Engineer: The target is an NlpC/P60 domain-containing protein from Pseudomonadota, possibly just one domain of it: MSGADRIVAAARGWIGTPYRHQASHPGAGCDCLGLVRGVWREIAGAEPEVAPAYSRDWAEPQGQEALWEAARRHLIARHFHAALRPGEILLFRMREGAVAKHLGILSVAGSAPRFIHAYSGHGVIESQLTRPWSRRIVARFAFPFAFPTTDEEIS

The starting design is an 85-residue minibinder: RRRRRRRRFLRRRRRLFRRLRSLRGKDRRAALRILRRILRLERRYGYYDDMLEDIYEDLKENPENFDDIILQAYMFYDFFKEFLQ

Backbone model:
């Protein structure tokens, strides 16, 4: 089972978890970051040690891209125009001029892509990655364990 | 002052989304009309962004996805509420 398959399976296990700001408890409550943190925890056994400091900065209303900066530090950035791959993390800016605060995990690639995310009022759901969503992606990332390492060299 | 204008906007916007949700069948024309009214309301009150306009255009171009697109409109309505401080 690939790293990507494990990520998607873990994320799907969270579907139905109620939305709760700043929570990360499967079945009990999470927000969009809490989902990503939970998937990381389930596969790697622990979260990055910097997560507590990141959570404090996340709450700041001042236009700083704290989530984007933390993602850049802990995740592997993907080329923006590369083909979508299941298991990657999508960072969204939901309004022009707002801080990018929404995250999702791509579950299905191809012509009808889908992603898993925590959404207020609905909890963790799997949504179609339609044009309104895809046009709002500002950065893409991978978990360190998502894809093959460099020892699978291909030229 | 700003608080009263914001409450009036949110009440009117909520009413329009309730009308969108109450449409029977896949009445694309009625849905487009309501979405246009919401877009106009957002512009008048200074809360406009292109989120609902993208949804409006998607519904125009992809009517076979009506149910998914209307669900997205409702999800963005809820997200807009969460975004407000």
């Amino acid at each position: 089972m690939s790293g990507a398959d494990r990520i998607v399976a873990a994320a799907r296990g969270w579907i139905g978890t109620p939305y709760r700001h700043q929570a990360s408890h499967p079945g009990a409550g999470c927000d969009c970051l809490g989902l990503v943190r939970g998937v990381w925890r389930e596969i790697a056994g622990a979260e990055p040690e910097v997560a507590p400091a990141y959570s404090r900065d996340w709450a700041e209303p001042q236009g700083q891209e704290a989530l984007w900066e933390a993602a850049r530090r802990h995740l592997i950035a993907r080329h923006f125009h590369a083909a979508l791959r299941p298991g990657e993390i999508l960072l969204f800016r939901m309004r022009e001029g707002a801080v990018a605060k929404h995250l999702g995990i791509l579950s299905v690639a191809g012509s009808a892509p889908r992603f898993i995310h925590a959404y207020s009022g609905h909890g963790v759901i799997e949504s179609q990655l339609t044009r309104p969503w895809s046009r709002r992606i500002v950065a893409r990332f991978a978990f360190p364990f998502a894809f093959p390492t460099t020892d699978e060299e291909i030229s | 002052r700003r608080r009263r204008r914001r409450r009036r906007f949110l009440r009117r916007r909520r009413r329009l989304f309730r009308r969108l949700r109450s449409l029977r069948g896949k009445d694309r024309r009625a849905a487009l009309r309501i979405l246009r009214r919401i877009l106009r309301l957002e512009r008048r009150y200074g809360y406009y962004d292109d989120m609902l306009e993208d949804i409006y255009e998607d519904l125009k171009e992809n009517p076979e996805n009506f149910d998914d697109i209307i669900l997205q409109a409702y999800m963005f309505y809820d997200f807009f509420k969460e975004f407000l401080q």

How does it sit?

Analyst: Every structure and outcome here is computed, with nothing measured in a lab. The binder leans on its third and fourth helices. Helix 3 pairs acidic side chains with the target's Arg131, Arg135 and Arg136 and rests on Pro132. Helix 4 lays mostly hydrophobic residues across the target's Met94, Arg95, Tyr119 and Trp133. Each step mutates the template, meaning the best binder so far, and is judged against it.

Engineer: The binder's Asp50 forms a salt bridge with the target's Arg136, while Asp78 lies against Tyr119 and hydrogen-bonds to His122. Is complex formation favoured or disfavoured by Asp50Glu/Asp78Glu?

Analyst: Neither; predicted binding is about the same, so the template stays. Glu50 pairs with Arg135 instead, and Glu78 only grazes Tyr119. Both keep their charge, and the His122 bond seems dispensable.

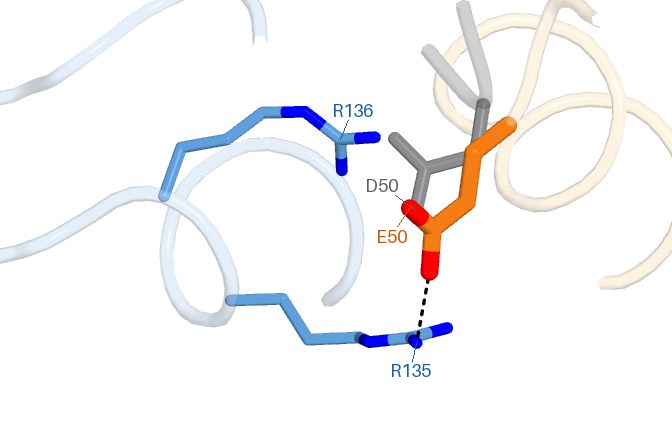
Asp50Glu near Arg135 and Arg136, with the old side chain gray, the new one orange and target residues blue. The close-ups each come from a single predicted structure, whose polar contacts are dashed; the text follows the consensus of the predictions, so the two can differ.

Engineer: Ile55 rests on the target's Pro132. Met75 touches Tyr119 and Ile125, with a backbone hydrogen bond to Tyr119. What would you anticipate from Ile55Arg/Met75Gly?

Analyst: A decline in predicted binding, with no reliable pose. Putting charge against proline and deleting a packing side chain could each be responsible.

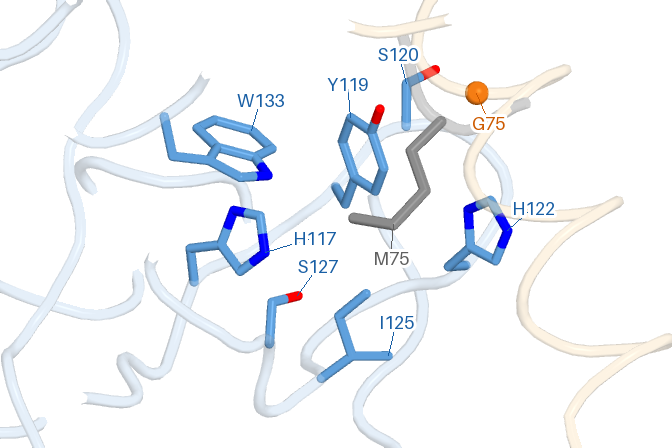
Met75Gly beside the target's Tyr119, Ile125 and Trp133.

Engineer: Phe76 contacts the target's Met94, Pro132 and Trp133, and Phe79 contacts Met94, His102 and Tyr119. Would dropping Phe76Lys/Phe79Met from the panel mean missing a better binder?

Analyst: No, drop it; modelled binding declines and the placement becomes uncertain. Losing both rings and bringing charge into a hydrophobic patch probably undermines the packing.

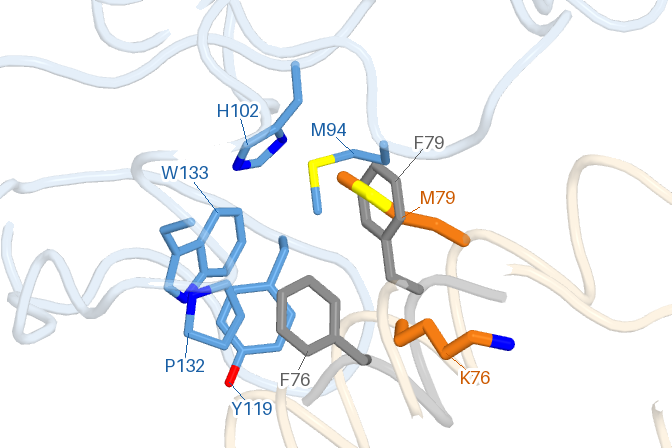
Phe76Lys/Phe79Met with the target's Met94, His102, Tyr119 and Trp133.

Engineer: Asp68 just brushes the target's Gln128, and Met75 sits on Tyr119 and Ile125. Does Asp68Ala/Met75Asn favour the complex?

Analyst: The prediction disfavours it, and no trustworthy pose emerges. Asparagine is short and polar for that surface, though Ala68 may contribute.

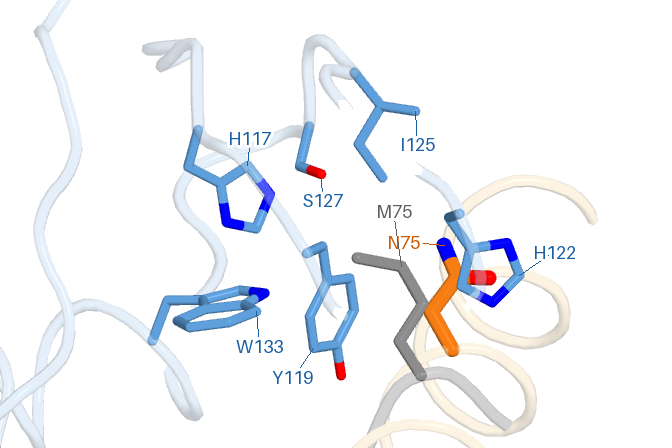
Met75Asn near the target's Tyr119, Ile125 and Trp133.

Engineer: Gln72 hydrogen-bonds to the target's Thr130 and packs against it and Trp133. With Met75 still on Tyr119 and Ile125, what do you expect from Gln72Leu/Met75Phe?

Analyst: An improvement in predicted binding, making this the template. The pose shifts: Leu72 meets Pro132 and Trp133, and Phe75 meets Met94 and Tyr119. The binder's Asp58 gains a hydrogen bond to Thr130, and Asp54 replaces Glu61 as Arg131's partner. Better hydrophobic coverage is the likely reason, with the credit shared.

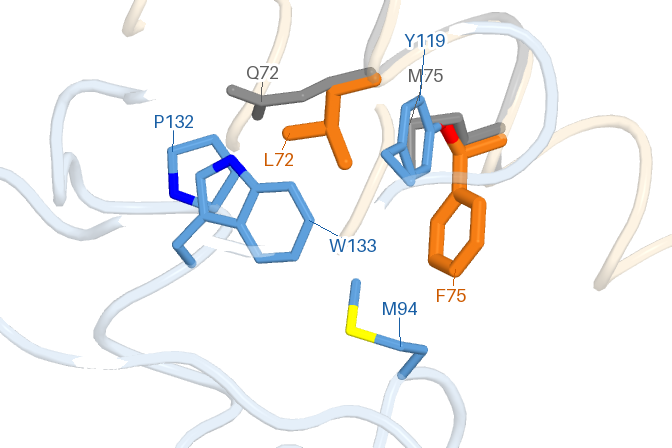
Gln72Leu/Met75Phe against the target's Met94, Tyr119, Pro132 and Trp133, with the old binder laid onto the new pose.

Engineer: Phe83, near the end of helix 4, lies on the target's Arg95 and Ala98. Would I miss a better binder by skipping Phe83Arg?

Analyst: No, it is predicted to bind worse. Arg83 lands close to Arg95, apparently exchanging useful packing for repulsion between positive charges.

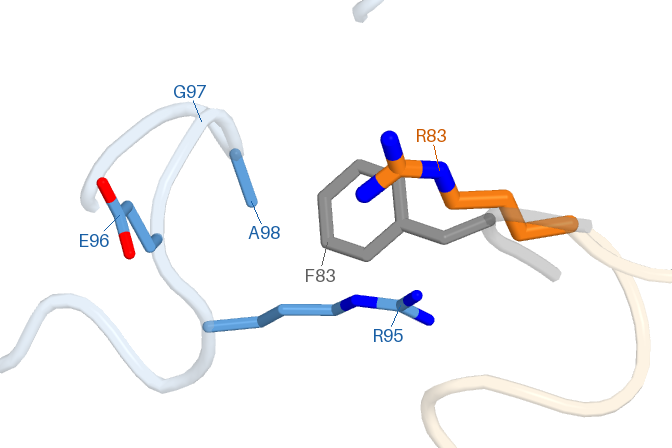
Phe83Arg beside the target's Arg95 and Ala98.

Engineer: Leu72 covers the target's Pro132 and Trp133. Is binding favoured or disfavoured by Leu72Gly?

Analyst: Disfavoured, as computed. Glycine scarcely reaches Trp133, the pose shifts, and the binder's Asp58 loses Thr130. This lone mutation supports a role for leucine's bulk, although glycine can also loosen a helix.

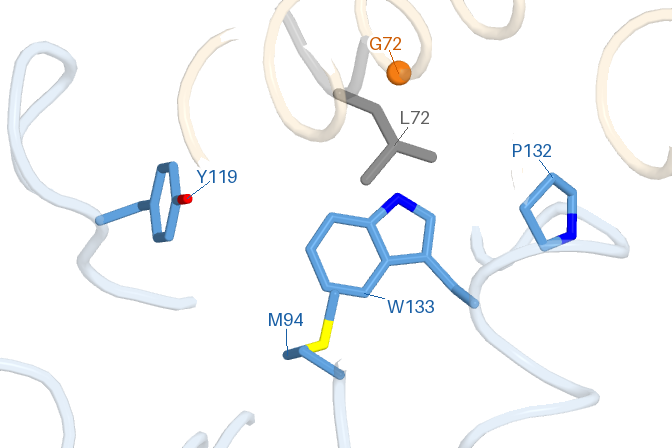
Leu72Gly near the target's Pro132 and Trp133.

Engineer: Phe79 now touches the target's Met94, and Phe83 touches Arg95 and Ala98. What would you anticipate from Phe79Tyr/Phe83Arg?

Analyst: A predicted decline. Tyr79 lies against the target's Trp58, and Arg83 finds no lasting partner. Since Phe83Arg hurts by itself, this says little about tyrosine.

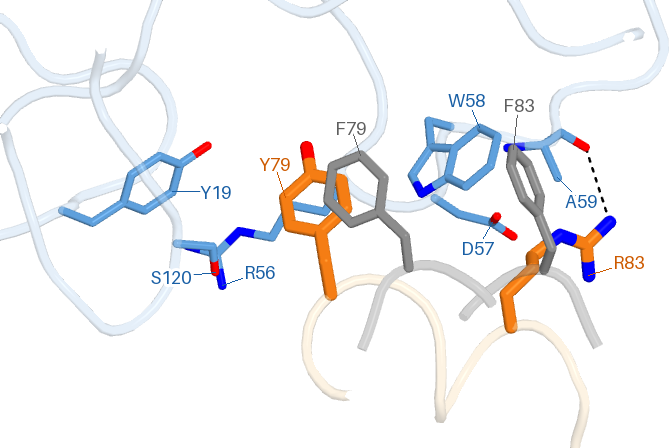
Phe79Tyr/Phe83Arg near the target's Arg56, Asp57 and Trp58, with the old binder laid onto the new pose.

Engineer: Asn65, in the loop before helix 4, touches the target's Gln128, and Phe79 is on Met94. Is Asn65Lys/Phe79Tyr worth keeping in the panel?

Analyst: No, modelled binding falls sharply, leaving no dependable pose. Lysine may suit this arginine-rich face poorly, but the two mutations can't be separated.

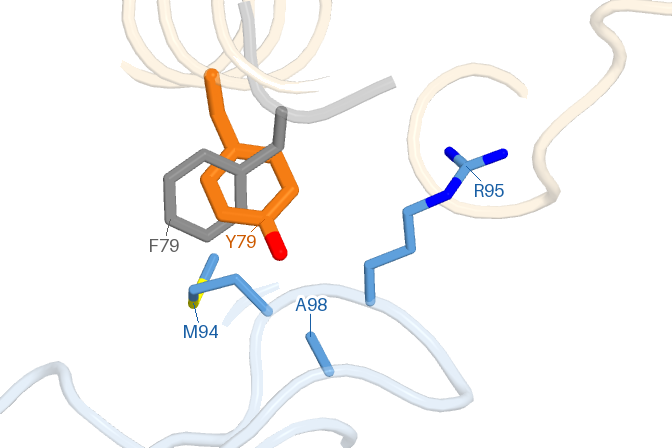
Phe79Tyr with the target's Met94, Arg95 and Ala98.

Engineer: Leu71 contacts the target's Tyr119 and His122, with a backbone hydrogen bond to Tyr119. Phe75 contacts Met94 and Tyr119. Does Leu71Phe/Phe75Ile favour complex formation?

Analyst: It is disfavoured in the prediction. Phe71 moves to His122 and Ile125. Ile75 makes the backbone bond to Tyr119 and packs on it and Trp133, but misses Met94, perhaps lacking the ring's reach.

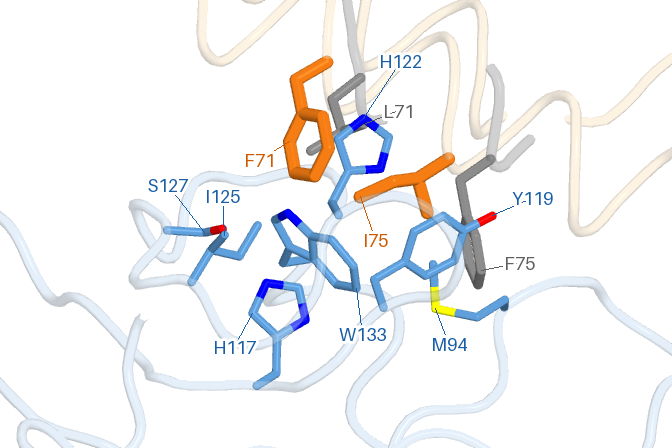
Leu71Phe/Phe75Ile among the target's Met94, Tyr119, His122, Ile125 and Trp133.

Engineer: Phe75 spans the target's Met94 and Tyr119, while Phe76 now only skims Reach of Arg95. What outcome would you expect from Phe75Ile/Phe76Ile?

Analyst: Weaker predicted binding. Ile75 again trades Met94 for Trp133, and Ile76 holds no consistent contact. Both isoleucine pairings point toward a ring at 75, though neither isolates it.

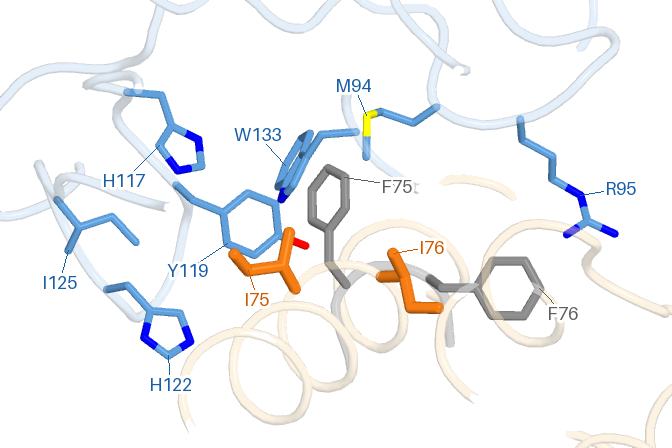
Phe75Ile/Phe76Ile near the target's Met94, Arg95, Tyr119 and Trp133.

Engineer: Asp50 currently bridges to the target's Arg135 and Arg136. I'm tempted to drop Asp50Ser. Would I miss a better binder?

Analyst: No, it is predicted to bind about the same, and the template stands. Ser50 hydrogen-bonds to Arg136, so a neutral polar group seems sufficient here.

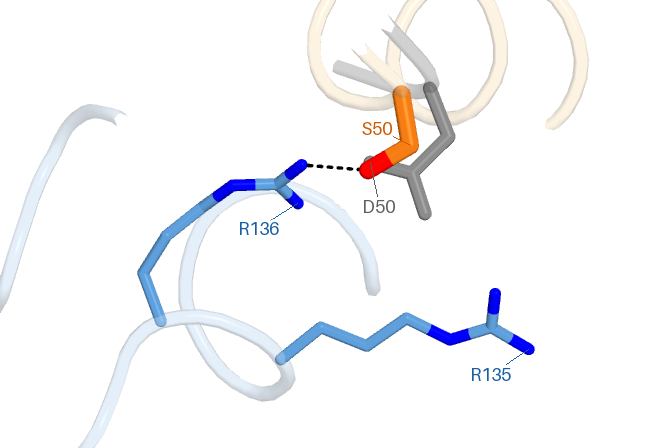
Asp50Ser beside the target's Arg135 and Arg136.

Engineer: Leu72 sits on the target's Pro132 and Trp133, and Phe79 on Met94. Is the complex favoured or disfavoured by Leu72Trp/Phe79Ile?

Analyst: Disfavoured, by the modelling. Trp72 keeps Trp133 but loses Pro132, while Ile79 touches the target's Trp58 and Met94. Tryptophan may be too bulky, though removing the ring at 79 could also matter.

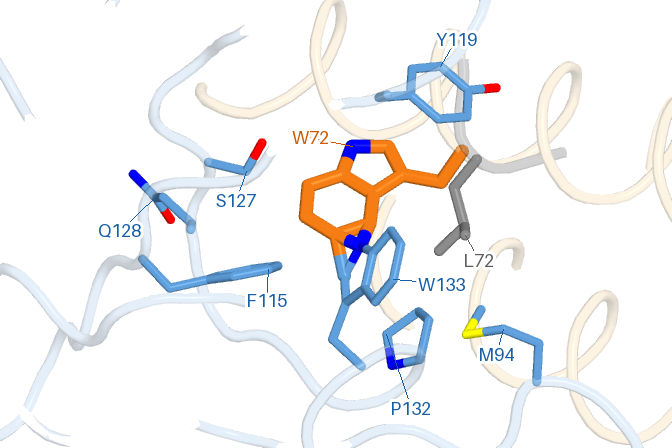
Leu72Trp with the target's Tyr119, Pro132 and Trp133.

Engineer: Ile69, early in helix 4, has no regular contact with the target. What would you anticipate from Ile69Asn?

Analyst: Better predicted binding, so it joins the template. Asn69 only lightly touches Thr130 and Pro132. Phe75 gains Trp133 and Phe79 gains the target's Trp58, while helix 3 loses some contacts. Helix 4 may settle better, but the contacts don't clearly explain the gain.

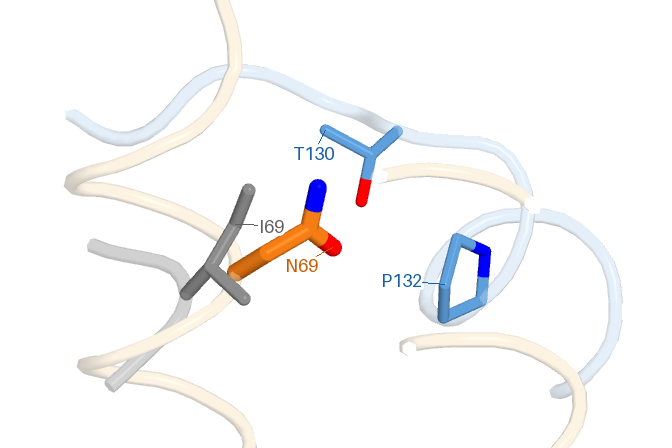
Ile69Asn near the target's Thr130 and Pro132.

Engineer: Arg28, in helix 2, makes no lasting target contact. Phe75 packs against Met94, Tyr119 and Trp133, and its backbone bonds to Tyr119. Would omitting Arg28Val/Phe75His cost me a better binder?

Analyst: No, computed binding declines. Val28 stays off the target, and His75 touches Tyr119 and Ser120, abandoning Met94 and Trp133. The smaller, more polar ring is the likelier cause.

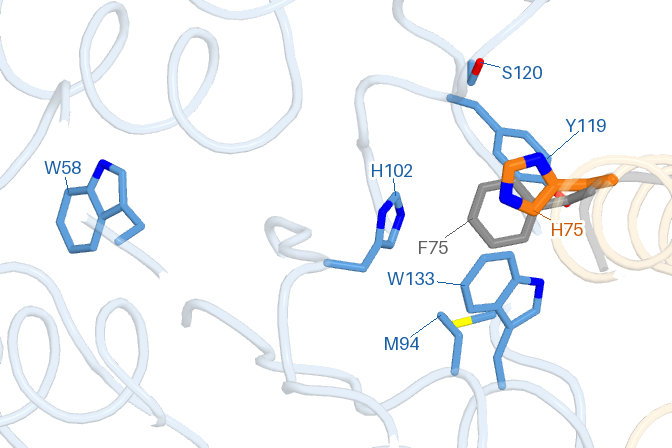
Phe75His among the target's Met94, Tyr119, Ser120 and Trp133.

Engineer: On helix 3, Met51 lies against the target's Met94 and Arg136, and Ile55 against Pro132. Does Met51His/Ile55Leu favour binding?

Analyst: It is strongly disfavoured in the prediction, with no credible pose. Histidine adds polarity and leucine changes the branching, and either might spoil a close hydrophobic fit.

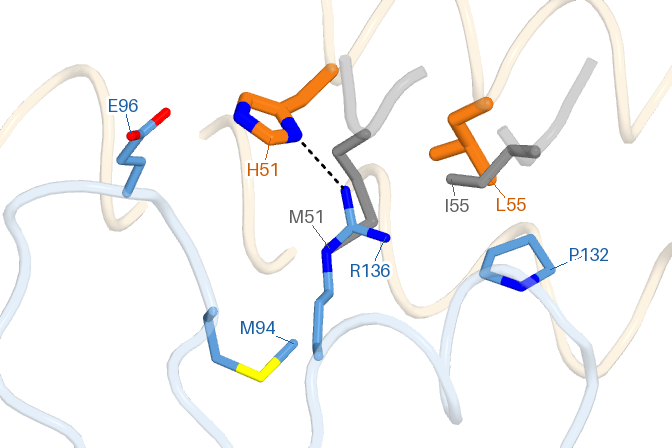
Met51His/Ile55Leu near the target's Met94, Pro132 and Arg136.

Engineer: Phe79 contacts the target's Trp58 and Met94, and Phe80 rests on Arg95. What do you anticipate from Phe79Tyr/Phe80Glu?

Analyst: A predicted improvement, and it becomes the template. Glu80 keeps the packing on Arg95 and adds a salt bridge. Tyr79 covers Met94, Arg95 and Ala98, and Phe76 also settles on Arg95. The charge pairing plausibly helps, but neither mutation is isolated. Tyrosine's earlier declines come with different partners on a different template, so context probably matters.

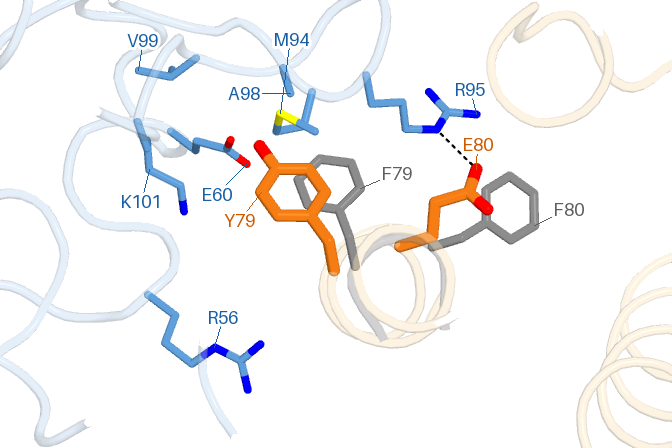
Phe79Tyr/Phe80Glu with the target's Met94, Arg95 and Ala98.

Engineer: Asp68 now packs against the target's Gln128 and hydrogen-bonds to its backbone. If I leave out Asp68Tyr, do I miss a better binder?

Analyst: No, predicted binding drops steeply. The binder takes a different pose, where Tyr68 has no stable contact. The small aspartate probably anchors this end of helix 4 in a way a bulky ring cannot.

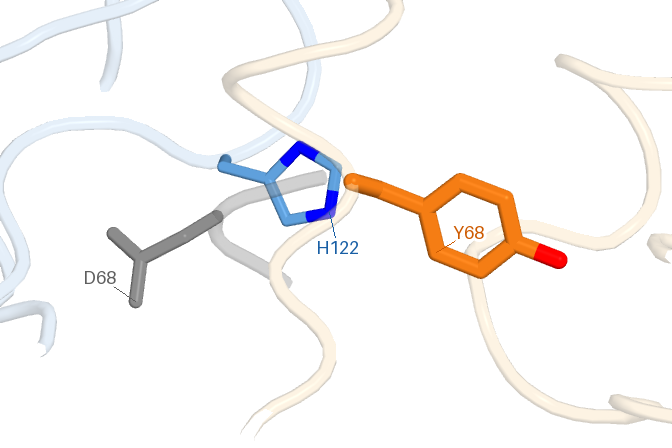
Asp68Tyr and the target's His122, with the old binder laid onto the new pose.

Engineer: Which design comes out best overall?

Analyst: The one carrying Ile69Asn/Gln72Leu/Met75Phe/Phe79Tyr/Phe80Glu, which has a confidently modelled interface and far better predicted binding than the start: RRRRRRRRFLRRRRRLFRRLRSLRGKDRRAALRILRRILRLERRYGYYDDMLEDIYEDLKENPENFDDNILLAYFFYDYEKEFLQ

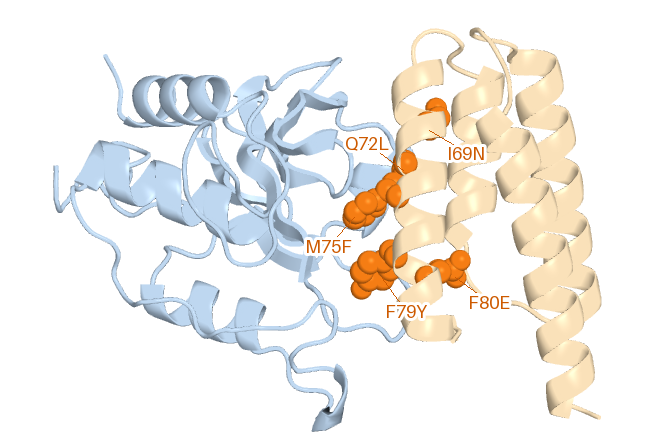
The whole final complex, with the target pale blue, the binder pale orange and side chains that differ from the start as orange spheres.

Engineer: So what does this target want from a binder?

Analyst: The predictions favour a hydrophobic centre with acidic and polar edges. On helix 4, that means a medium aliphatic side chain at 72, like leucine, for the target's Pro132 and Trp133, and phenylalanine at 75 for Met94, His102, Tyr119 and Trp133. Leu71 flanks them on Tyr119 and His122. Around the target's Arg95 and Ala98, they favour aromatics at 76, 79 and 83, with Tyr79 accompanied by Glu80. At the helix's other end, Asp68 holds the target's Gln128, and asparagine is preferred to isoleucine at 69.

On helix 3, the favoured design keeps Met51 and Ile55 for packing and Asp54 for the target's Arg135 and Arg136, though none is tested alone. Position 50 tolerates serine or glutamate.

The predictions argue against arginine at 83, glycine at 72 and tyrosine at 68. On the weaker evidence of paired mutations, they also discourage positive charge at 55, 65 or 76, tryptophan at 72, and small, polar or beta-branched side chains at 75.